# Substitutions in a minibinder against a Sel1 repeat protein

Our target is a Sel1 repeat family protein from Tahibacter.

Target sequence: MLEETLFNAADAAYDAADYATAFRLFTQCAELGESAAMSRLALMCDLGHGVPIDIEAAVAWDLKAIEAGCTSSMFNLAVTFRRCGQIRSSRLWFERALDAGHGEAAIELAKLYSVSDREADTAIAYLRRALEFDDLIDDDRAEAQELLARDPRDW

Starting minibinder: MKEIEIFVADGTLYVVTEDGIRAYDLSDIELSVDDSLIISYDVDTKTITLTFADGKKLTETTSKFTRIVVTVPE

Predicted starting complex, target first:
């Protein structure tokens, strides 16, 4: 109850771009063991929202969230590694997110493989795999369908 | 071949395999991963040692954040 109220206040502050307030409130939620707040803190550290950009802190928060059961943090961790240029690790974590049921990770894997003409078939296969997820949200489904209609070299 | 991803972050050792993630509070640690790898941590020297099945060792001094990826036979 208190944790839910605190999390909703943090989320509202974040949506209002009051990042200092959001960071303080999410930190309190994370100290209470809320893995979703750990995931939010990881994102804030990665993007420099409410704190200076700190990629090591972002990874640490994502690992803590994953260990606590928040598998969406696998996707976030993969994005963080991609931003750092750690492409092999990014693919590995997107694959783990996909295996955990996050179909949107297959779209990101397709994009990573499309950089090489030799890997175009792999990229296409990942897009088809993303479309196999019944719970893929409409925006992601539309993106996967649009990309499949085009040559991977044009993505 | 399979990959094992190891993190030392914020006082915690994480071992990530295809089976998931395991977390250990940093202490003097010795643990075995699938008979393929022994992970040892020395609190006094802040050193992680990876001992492979062929007896080879990789030793690294850790900081508040350290990441190591190794490949081992399945």
């Amino acid at each position: 109850m208190l944790e839910e109220t605190l999390f909703n206040a943090a989320d509202a502050a974040y949506d209002a771009a009051d990042y200092a307030t959001a960071f303080r409130l999410f930190t309190q939620c994370a100290e209470l063991g809320e893995s979703a707040a750990m995931s939010r803190l990881a994102l804030m550290c990665d993007l420099g929202h409410g704190v200076p950009i700190d990629i090591e802190a972002a990874v640490a928060w994502d690992l803590k969230a994953i260990e606590a059961g928040c598998t969406s943090s696998m996707f976030n961790l993969a994005v963080t590694f991609r931003r750092c240029g750690q492409i092999r690790s990014s693919r590995l974590w997107f694959e783990r997110a996909l295996d955990a049921g996050h179909g949107e990770a297959a779209i990101e894997l397709a994009k990573l493989y499309s950089v090489s003409d030799r890997e175009a078939d792999t990229a296409i296969a990942y897009l088809r795999r993303a479309l196999e997820f019944d719970d893929l949200i409409d925006d992601d489904r539309a993106e996967a369908q649009e990309l499949l209609a085009r040559d991977p070299r044009d993505w | 071949m399979k990959e094992i991803e190891i993190f030392v972050a914020d006082g915690t050792l994480y071992v990530v395999t295809e089976d998931g993630i395991r977390a250990y509070d940093l202490s003097d640690i010795e643990l075995s991963v699938d008979d393929s790898l022994i992970i040892s941590y020395d609190v006094d020297t802040k050193t992680i040692t990876l001992t492979f099945a062929d007896g080879k060792k990789l030793t690294e001094t850790t900081s508040k954040f350290t990441r190591i990826v190794v490949t081992v036979p399945e």

Every structure here is a prediction, and everything we say about binding is inferred from those models, with nothing measured.

## F to L at position 7

We begin in the binder's first strand with F to L at position 7, and predicted affinity falls sharply. In the parent sequence, F7 rests against the target's V59, L63, F81 and W93. The mutant has no reliably modelled binding position. Leucine is still hydrophobic, but it probably cannot fill this space or meet the target's aromatic rings as phenylalanine does. We keep F7.

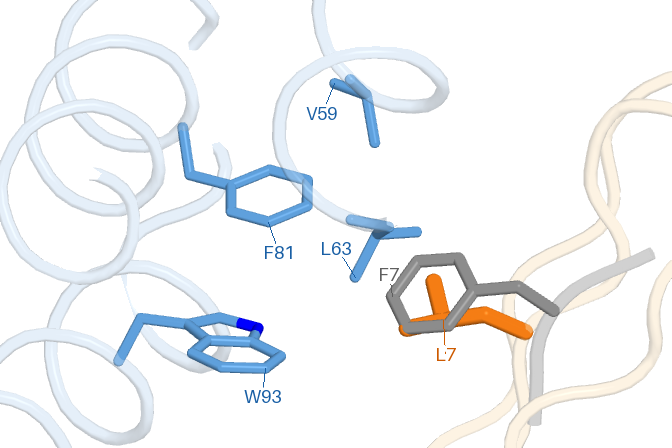
F to L at binder position 7, near target V59, L63, F81 and W93, with the old side chain gray, the new one orange and target residues blue. These views use one predicted model apiece and draw its polar contacts as dashes; the description keeps to bonds found in a majority of the models.

## Y to I at position 14

With Y to I at position 14, on the second strand, the mutant ranks far lower. The parent's Y14 lies against target L63, and with isoleucine the model cannot place the binder with confidence. A short, branched side chain may be a poor stand-in for a broad ring here, so Y14 stays.

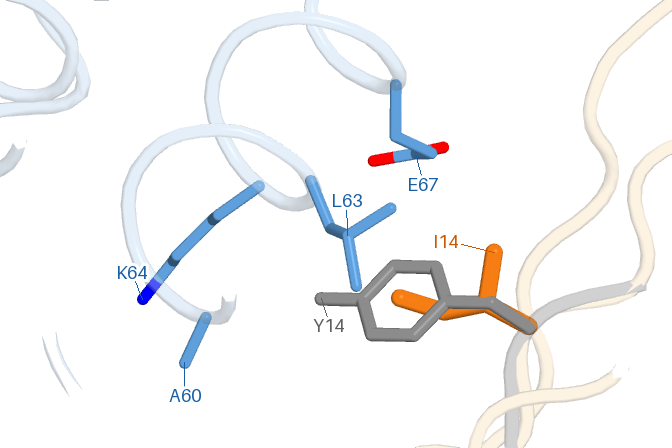
Y to I at binder position 14, overlaid on the parent's pose, with target A60, L63, K64 and E67.

## E to D at position 18, I to L at position 21

Now take two substitutions together, E to D at position 18 and I to L at position 21. Predicted affinity rises. Position 18 sits in a loop and makes no lasting contact with either acid. Position 21, on the third strand, touches target I66 and E67 both before and after.

The contacts leave the gain unexplained. Leucine branches farther from the backbone and might fit better, but this mutant cannot separate the two substitutions. Both enter the parent sequence.

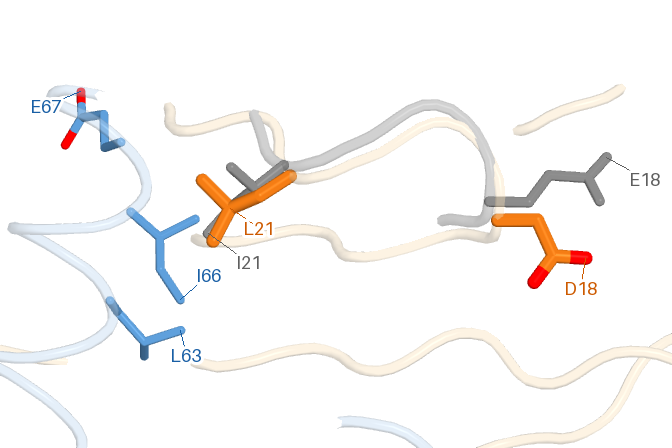
I to L at binder position 21 and E to D at position 18, with target L63, I66 and E67.

## V to Y at position 16, L to H at position 21

Combining V to Y at position 16 with L to H at position 21 sends predicted affinity steeply down. The parent's V16, on the second strand, leans on target W93 and R96, while L21 meets I66 and E67. No dependable complex emerges for the mutant. Tyrosine could crowd its neighbours, or polar histidine could sit badly beside I66. We cannot tell which, and we keep neither.

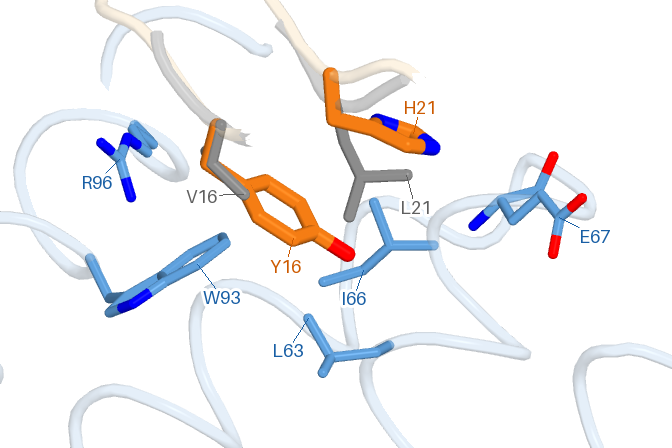
L to H at binder position 21 and V to Y at position 16, overlaid on the parent's pose, with target L63, I66, E67, W93 and R96.

## T to K at position 12

Next comes T to K at position 12, and this mutant ranks higher. Threonine, on the second strand, has no consistent partner. Lysine reaches target E67, lying along it and forming a salt bridge, and the binder's loop residue D10 gains a salt bridge to target K64. These complementary charges plausibly account for the rise. K12 joins the parent sequence.

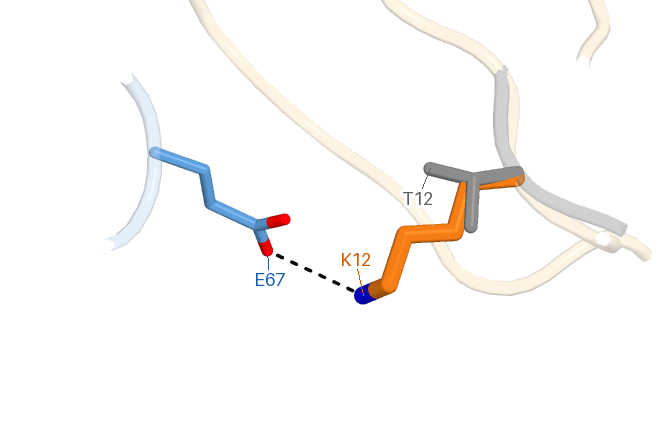
T to K at binder position 12, with target E67.

## V to W at position 16, R to Q at position 67

When we pair V to W at position 16 with R to Q at position 67, predicted affinity goes up. W16 keeps valine's contacts with target W93 and R96 and extends to M74. On the binder's eighth strand, Q67 preserves arginine's contact with target F81 and its hydrogen bond to S89, and adds a hydrogen bond to Q86. A neutral amide may also be more comfortable than arginine near the target's positively charged R88.

Other residues adjust. Binder E5 gains a hydrogen bond to target S89, binder L21 reaches target L63, and binder V69 meets target R88, while K12 lies less closely along target E67. We cannot divide the credit from this mutant, and we carry both substitutions forward.

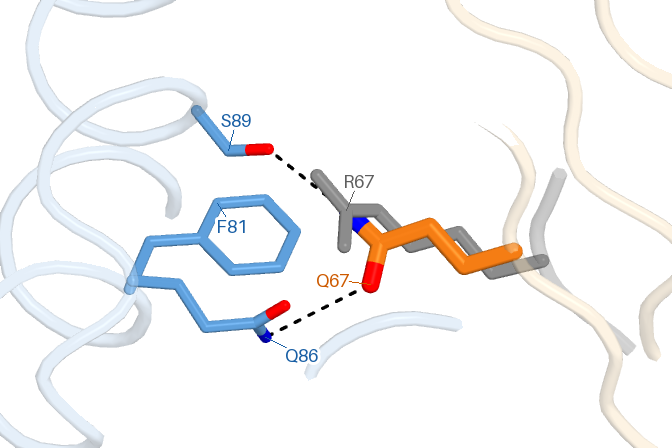
R to Q at binder position 67, with target F81, Q86 and S89.

## E to A at position 3, L to R at position 21

E to A at position 3, together with L to R at position 21, ranks much lower. The parent's E3, on the first strand, touches target R88 and L92 and forms a salt bridge with R88. Binder L21 nestles against target L63, I66 and E67. The mutant's placement is uncertain, but we can see two possible costs: alanine removes a charge pair, and arginine brings a charge into a largely hydrophobic spot. The parent sequence stands.

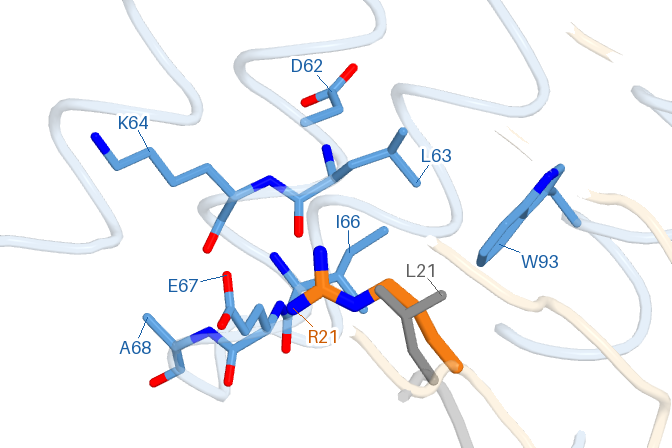
L to R at binder position 21, overlaid on the parent's pose, with target D62, L63, K64, I66, E67, A68 and W93.

## E to F at position 5

For E to F at position 5, predicted affinity falls a long way. In the parent, this first-strand glutamate hydrogen bonds to target S89 and W93 and forms a salt bridge with R96. Phenylalanine can do none of that, which probably explains why the model finds no convincing complex. The nearby tryptophan might tempt you toward a ring, but the site appears to need a polar partner. We retain E5.

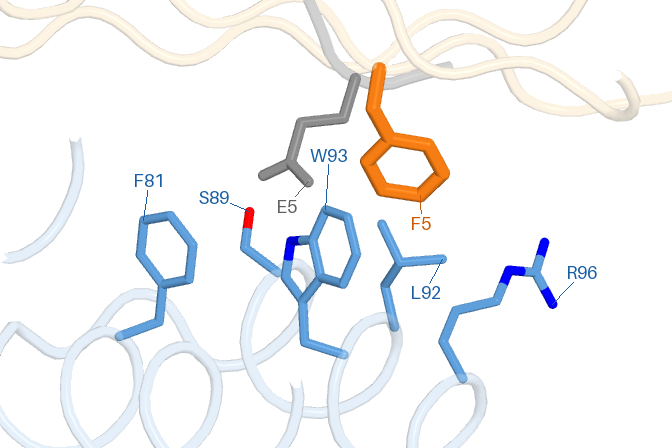
E to F at binder position 5, with target F81, S89, L92, W93 and R96.

## E to Y at position 5, A to R at position 23

What about E to Y at position 5 with A to R at position 23? The mutant ranks far below the parent, and its binding position is unresolved. Tyrosine has a hydroxyl, but no negative charge to replace glutamate's pairing with target R96. Binder A23, on the third strand, sits against target E67, where arginine could offer a salt bridge but might not fit. Given the phenylalanine result, losing E5 may be enough, though arginine is not tested alone. Neither is kept.

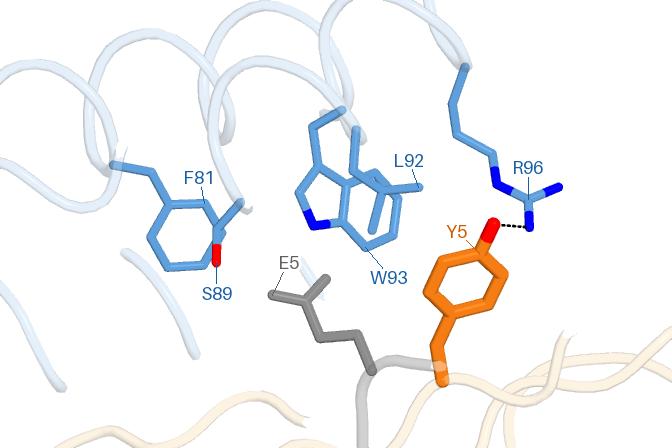
E to Y at binder position 5, with target F81, S89, L92, W93 and R96.

## W to Y at position 16

W to Y at position 16 lowers predicted affinity. Tyrosine still meets target W93 and R96, but loses tryptophan's contact with M74. That loss may matter, or the hydroxyl may be awkward here, and this comparison cannot distinguish them. W16 remains.

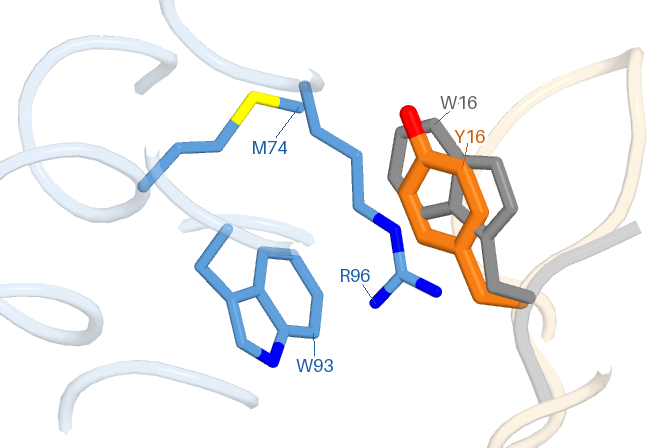
W to Y at binder position 16, with target M74, W93 and R96.

## L to I at position 21

Here we reverse an earlier substitution with L to I at position 21, and the mutant ranks far lower. Isoleucine keeps target I66 and E67 but no longer reaches L63, while binder A9 gains contact with target A60. The two side chains are isomers, so shape is the likely issue, although the contacts say little about why the fall is so large. Since D18 is unchanged, this suggests that leucine drove the earlier paired gain. We stay with L21.

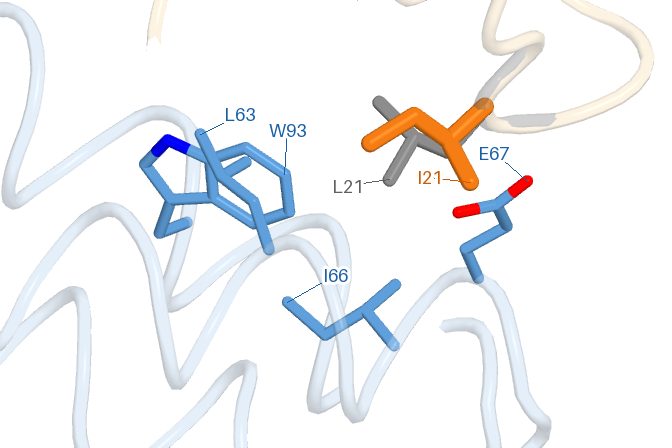
L to I at binder position 21, with target L63, I66, E67 and W93.

## A to V at position 9

Predicted affinity rises with A to V at position 9. The first-strand alanine only grazes target A60, whereas valine settles against it. The extra methyl groups probably fill a small gap, and valine is generally well suited to a strand. This mutant becomes the parent sequence.

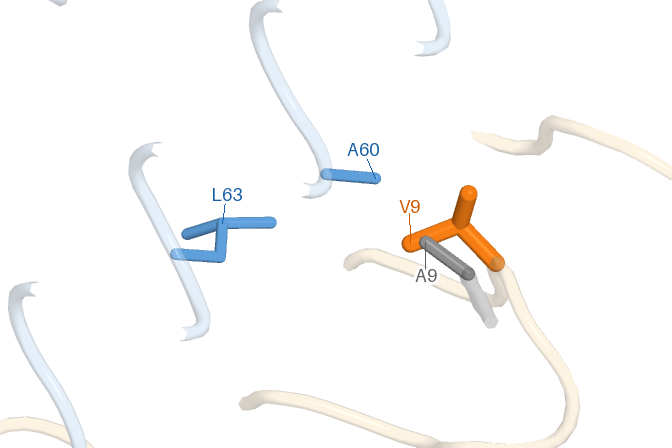
A to V at binder position 9, with target A60 and L63.

## E to D at position 3, Y to W at position 14

E to D at position 3 plus Y to W at position 14 leaves the ranking essentially unchanged. In the current parent, E3 forms salt bridges with target R88 and R91. The shorter aspartate keeps the R88 bridge and the contact with L92, but gives up R91 and close packing against R88.

Binder W14 retains target L63 and spreads onto K64 and E67. Meanwhile, packing is lost between binder E5 and target W93, binder V9 and target A60, and binder A23 and target E67. The gains and losses may offset each other, and we adopt neither substitution.

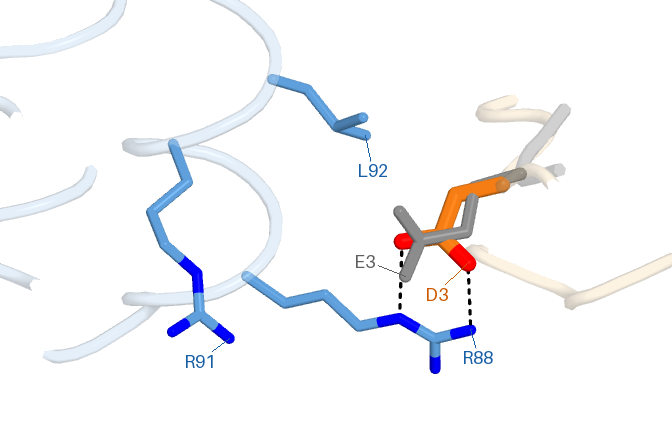
E to D at binder position 3, with target R88, R91 and L92.

## W to V at position 16

With W to V at position 16, predicted affinity holds about level. Valine touches target W93 and R96 but not M74, and binder L21 loses target L63. The parent keeps W16.

This sharpens our earlier readings. Valine does without M74, so that contact alone cannot explain tyrosine's fall, and neither can the L63 contact alone explain isoleucine's at position 21. It also points to Q67 as the likelier source of the gain it shared with W16, although the parent has since acquired V9.

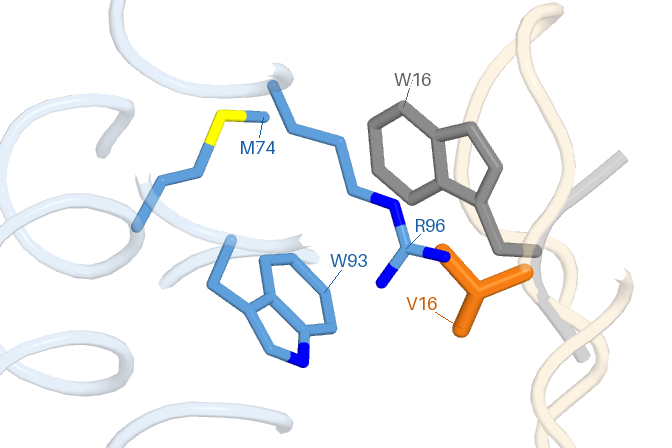
W to V at binder position 16, with target M74, W93 and R96.

## E to D at position 3

On its own, E to D at position 3 ranks about the same as the parent. Aspartate again holds the salt bridge to target R88 and touches L92, while the R91 bridge disappears and binder E5 loses its packing against target W93. An acid that reaches R88 seems sufficient. By extension, W14 was probably close to neutral too. We leave E3 in place.

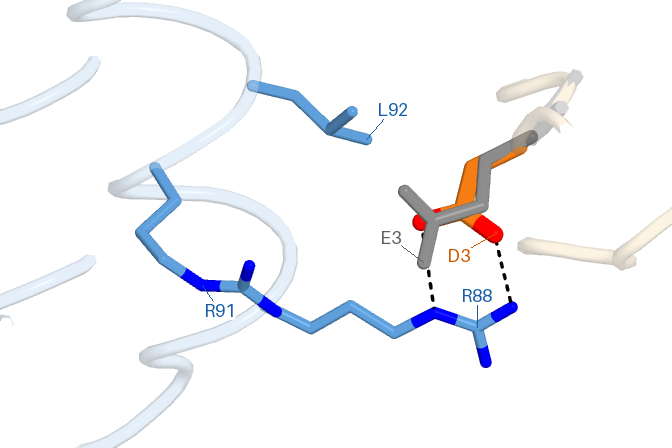
E to D at binder position 3, with target R88, R91 and L92.

## E to D at position 3, Y to E at position 14

Put E to D at position 3 together with Y to E at position 14, and predicted affinity falls steeply. The model no longer settles on a complex. Because D3 alone is tolerated, the evidence points to position 14. Glutamate replaces the ring that covers target L63 with a negative charge, which target E67 may also repel. The parent sequence is unchanged.

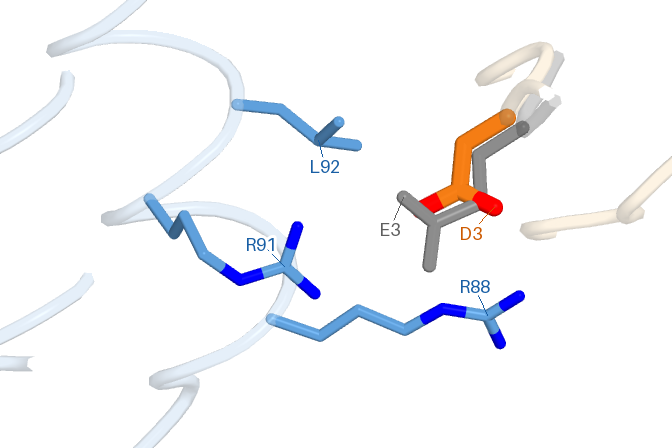
E to D at binder position 3, overlaid on the parent's pose, with target R88, R91 and L92.

## The resulting design

Our best design carries A to V at position 9, T to K at position 12, V to W at position 16, E to D at position 18, I to L at position 21 and R to Q at position 67. It ranks far above the start, and its interface is predicted with confidence.

Final sequence: MKEIEIFVVDGKLYVWTDDGLRAYDLSDIELSVDDSLIISYDVDTKTITLTFADGKKLTETTSKFTQIVVTVPE

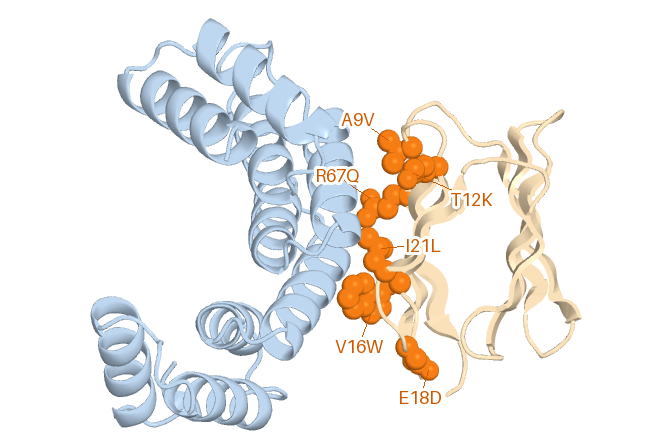
The whole final complex, with the target pale blue, the binder pale orange and side chains that differ from the start as orange spheres.

## What this target wants from a binder

The predictions favor a sheet that lays well-fitted hydrophobic side chains across the target's helices. That means binder F7 against target V59, L63, F81 and W93, an aromatic ring at binder position 14 over target L63, and leucine at binder position 21 beside target I66. Binder V9 adds a useful contact with target A60. At binder position 16, tryptophan and valine serve about equally. Binder F65 also touches target E56 and V59, but is never varied.

Among polar residues, the models favor matched partners. Binder E5 serves target S89, W93 and R96, either acid at binder position 3 pairs with target R88, and binder K12 and D10 pair with target E67 and K64 respectively. Binder Q67, hydrogen bonding to target Q86 and S89, is probably preferable to arginine.

The predictions argue against a ring at binder position 5, leucine at 7, isoleucine or an acid at 14, tyrosine at 16 and isoleucine at 21. Histidine and arginine at 21 are suspect too, though we see them only alongside other substitutions. In these models, the shape of a side chain matters even when its chemistry hardly changes.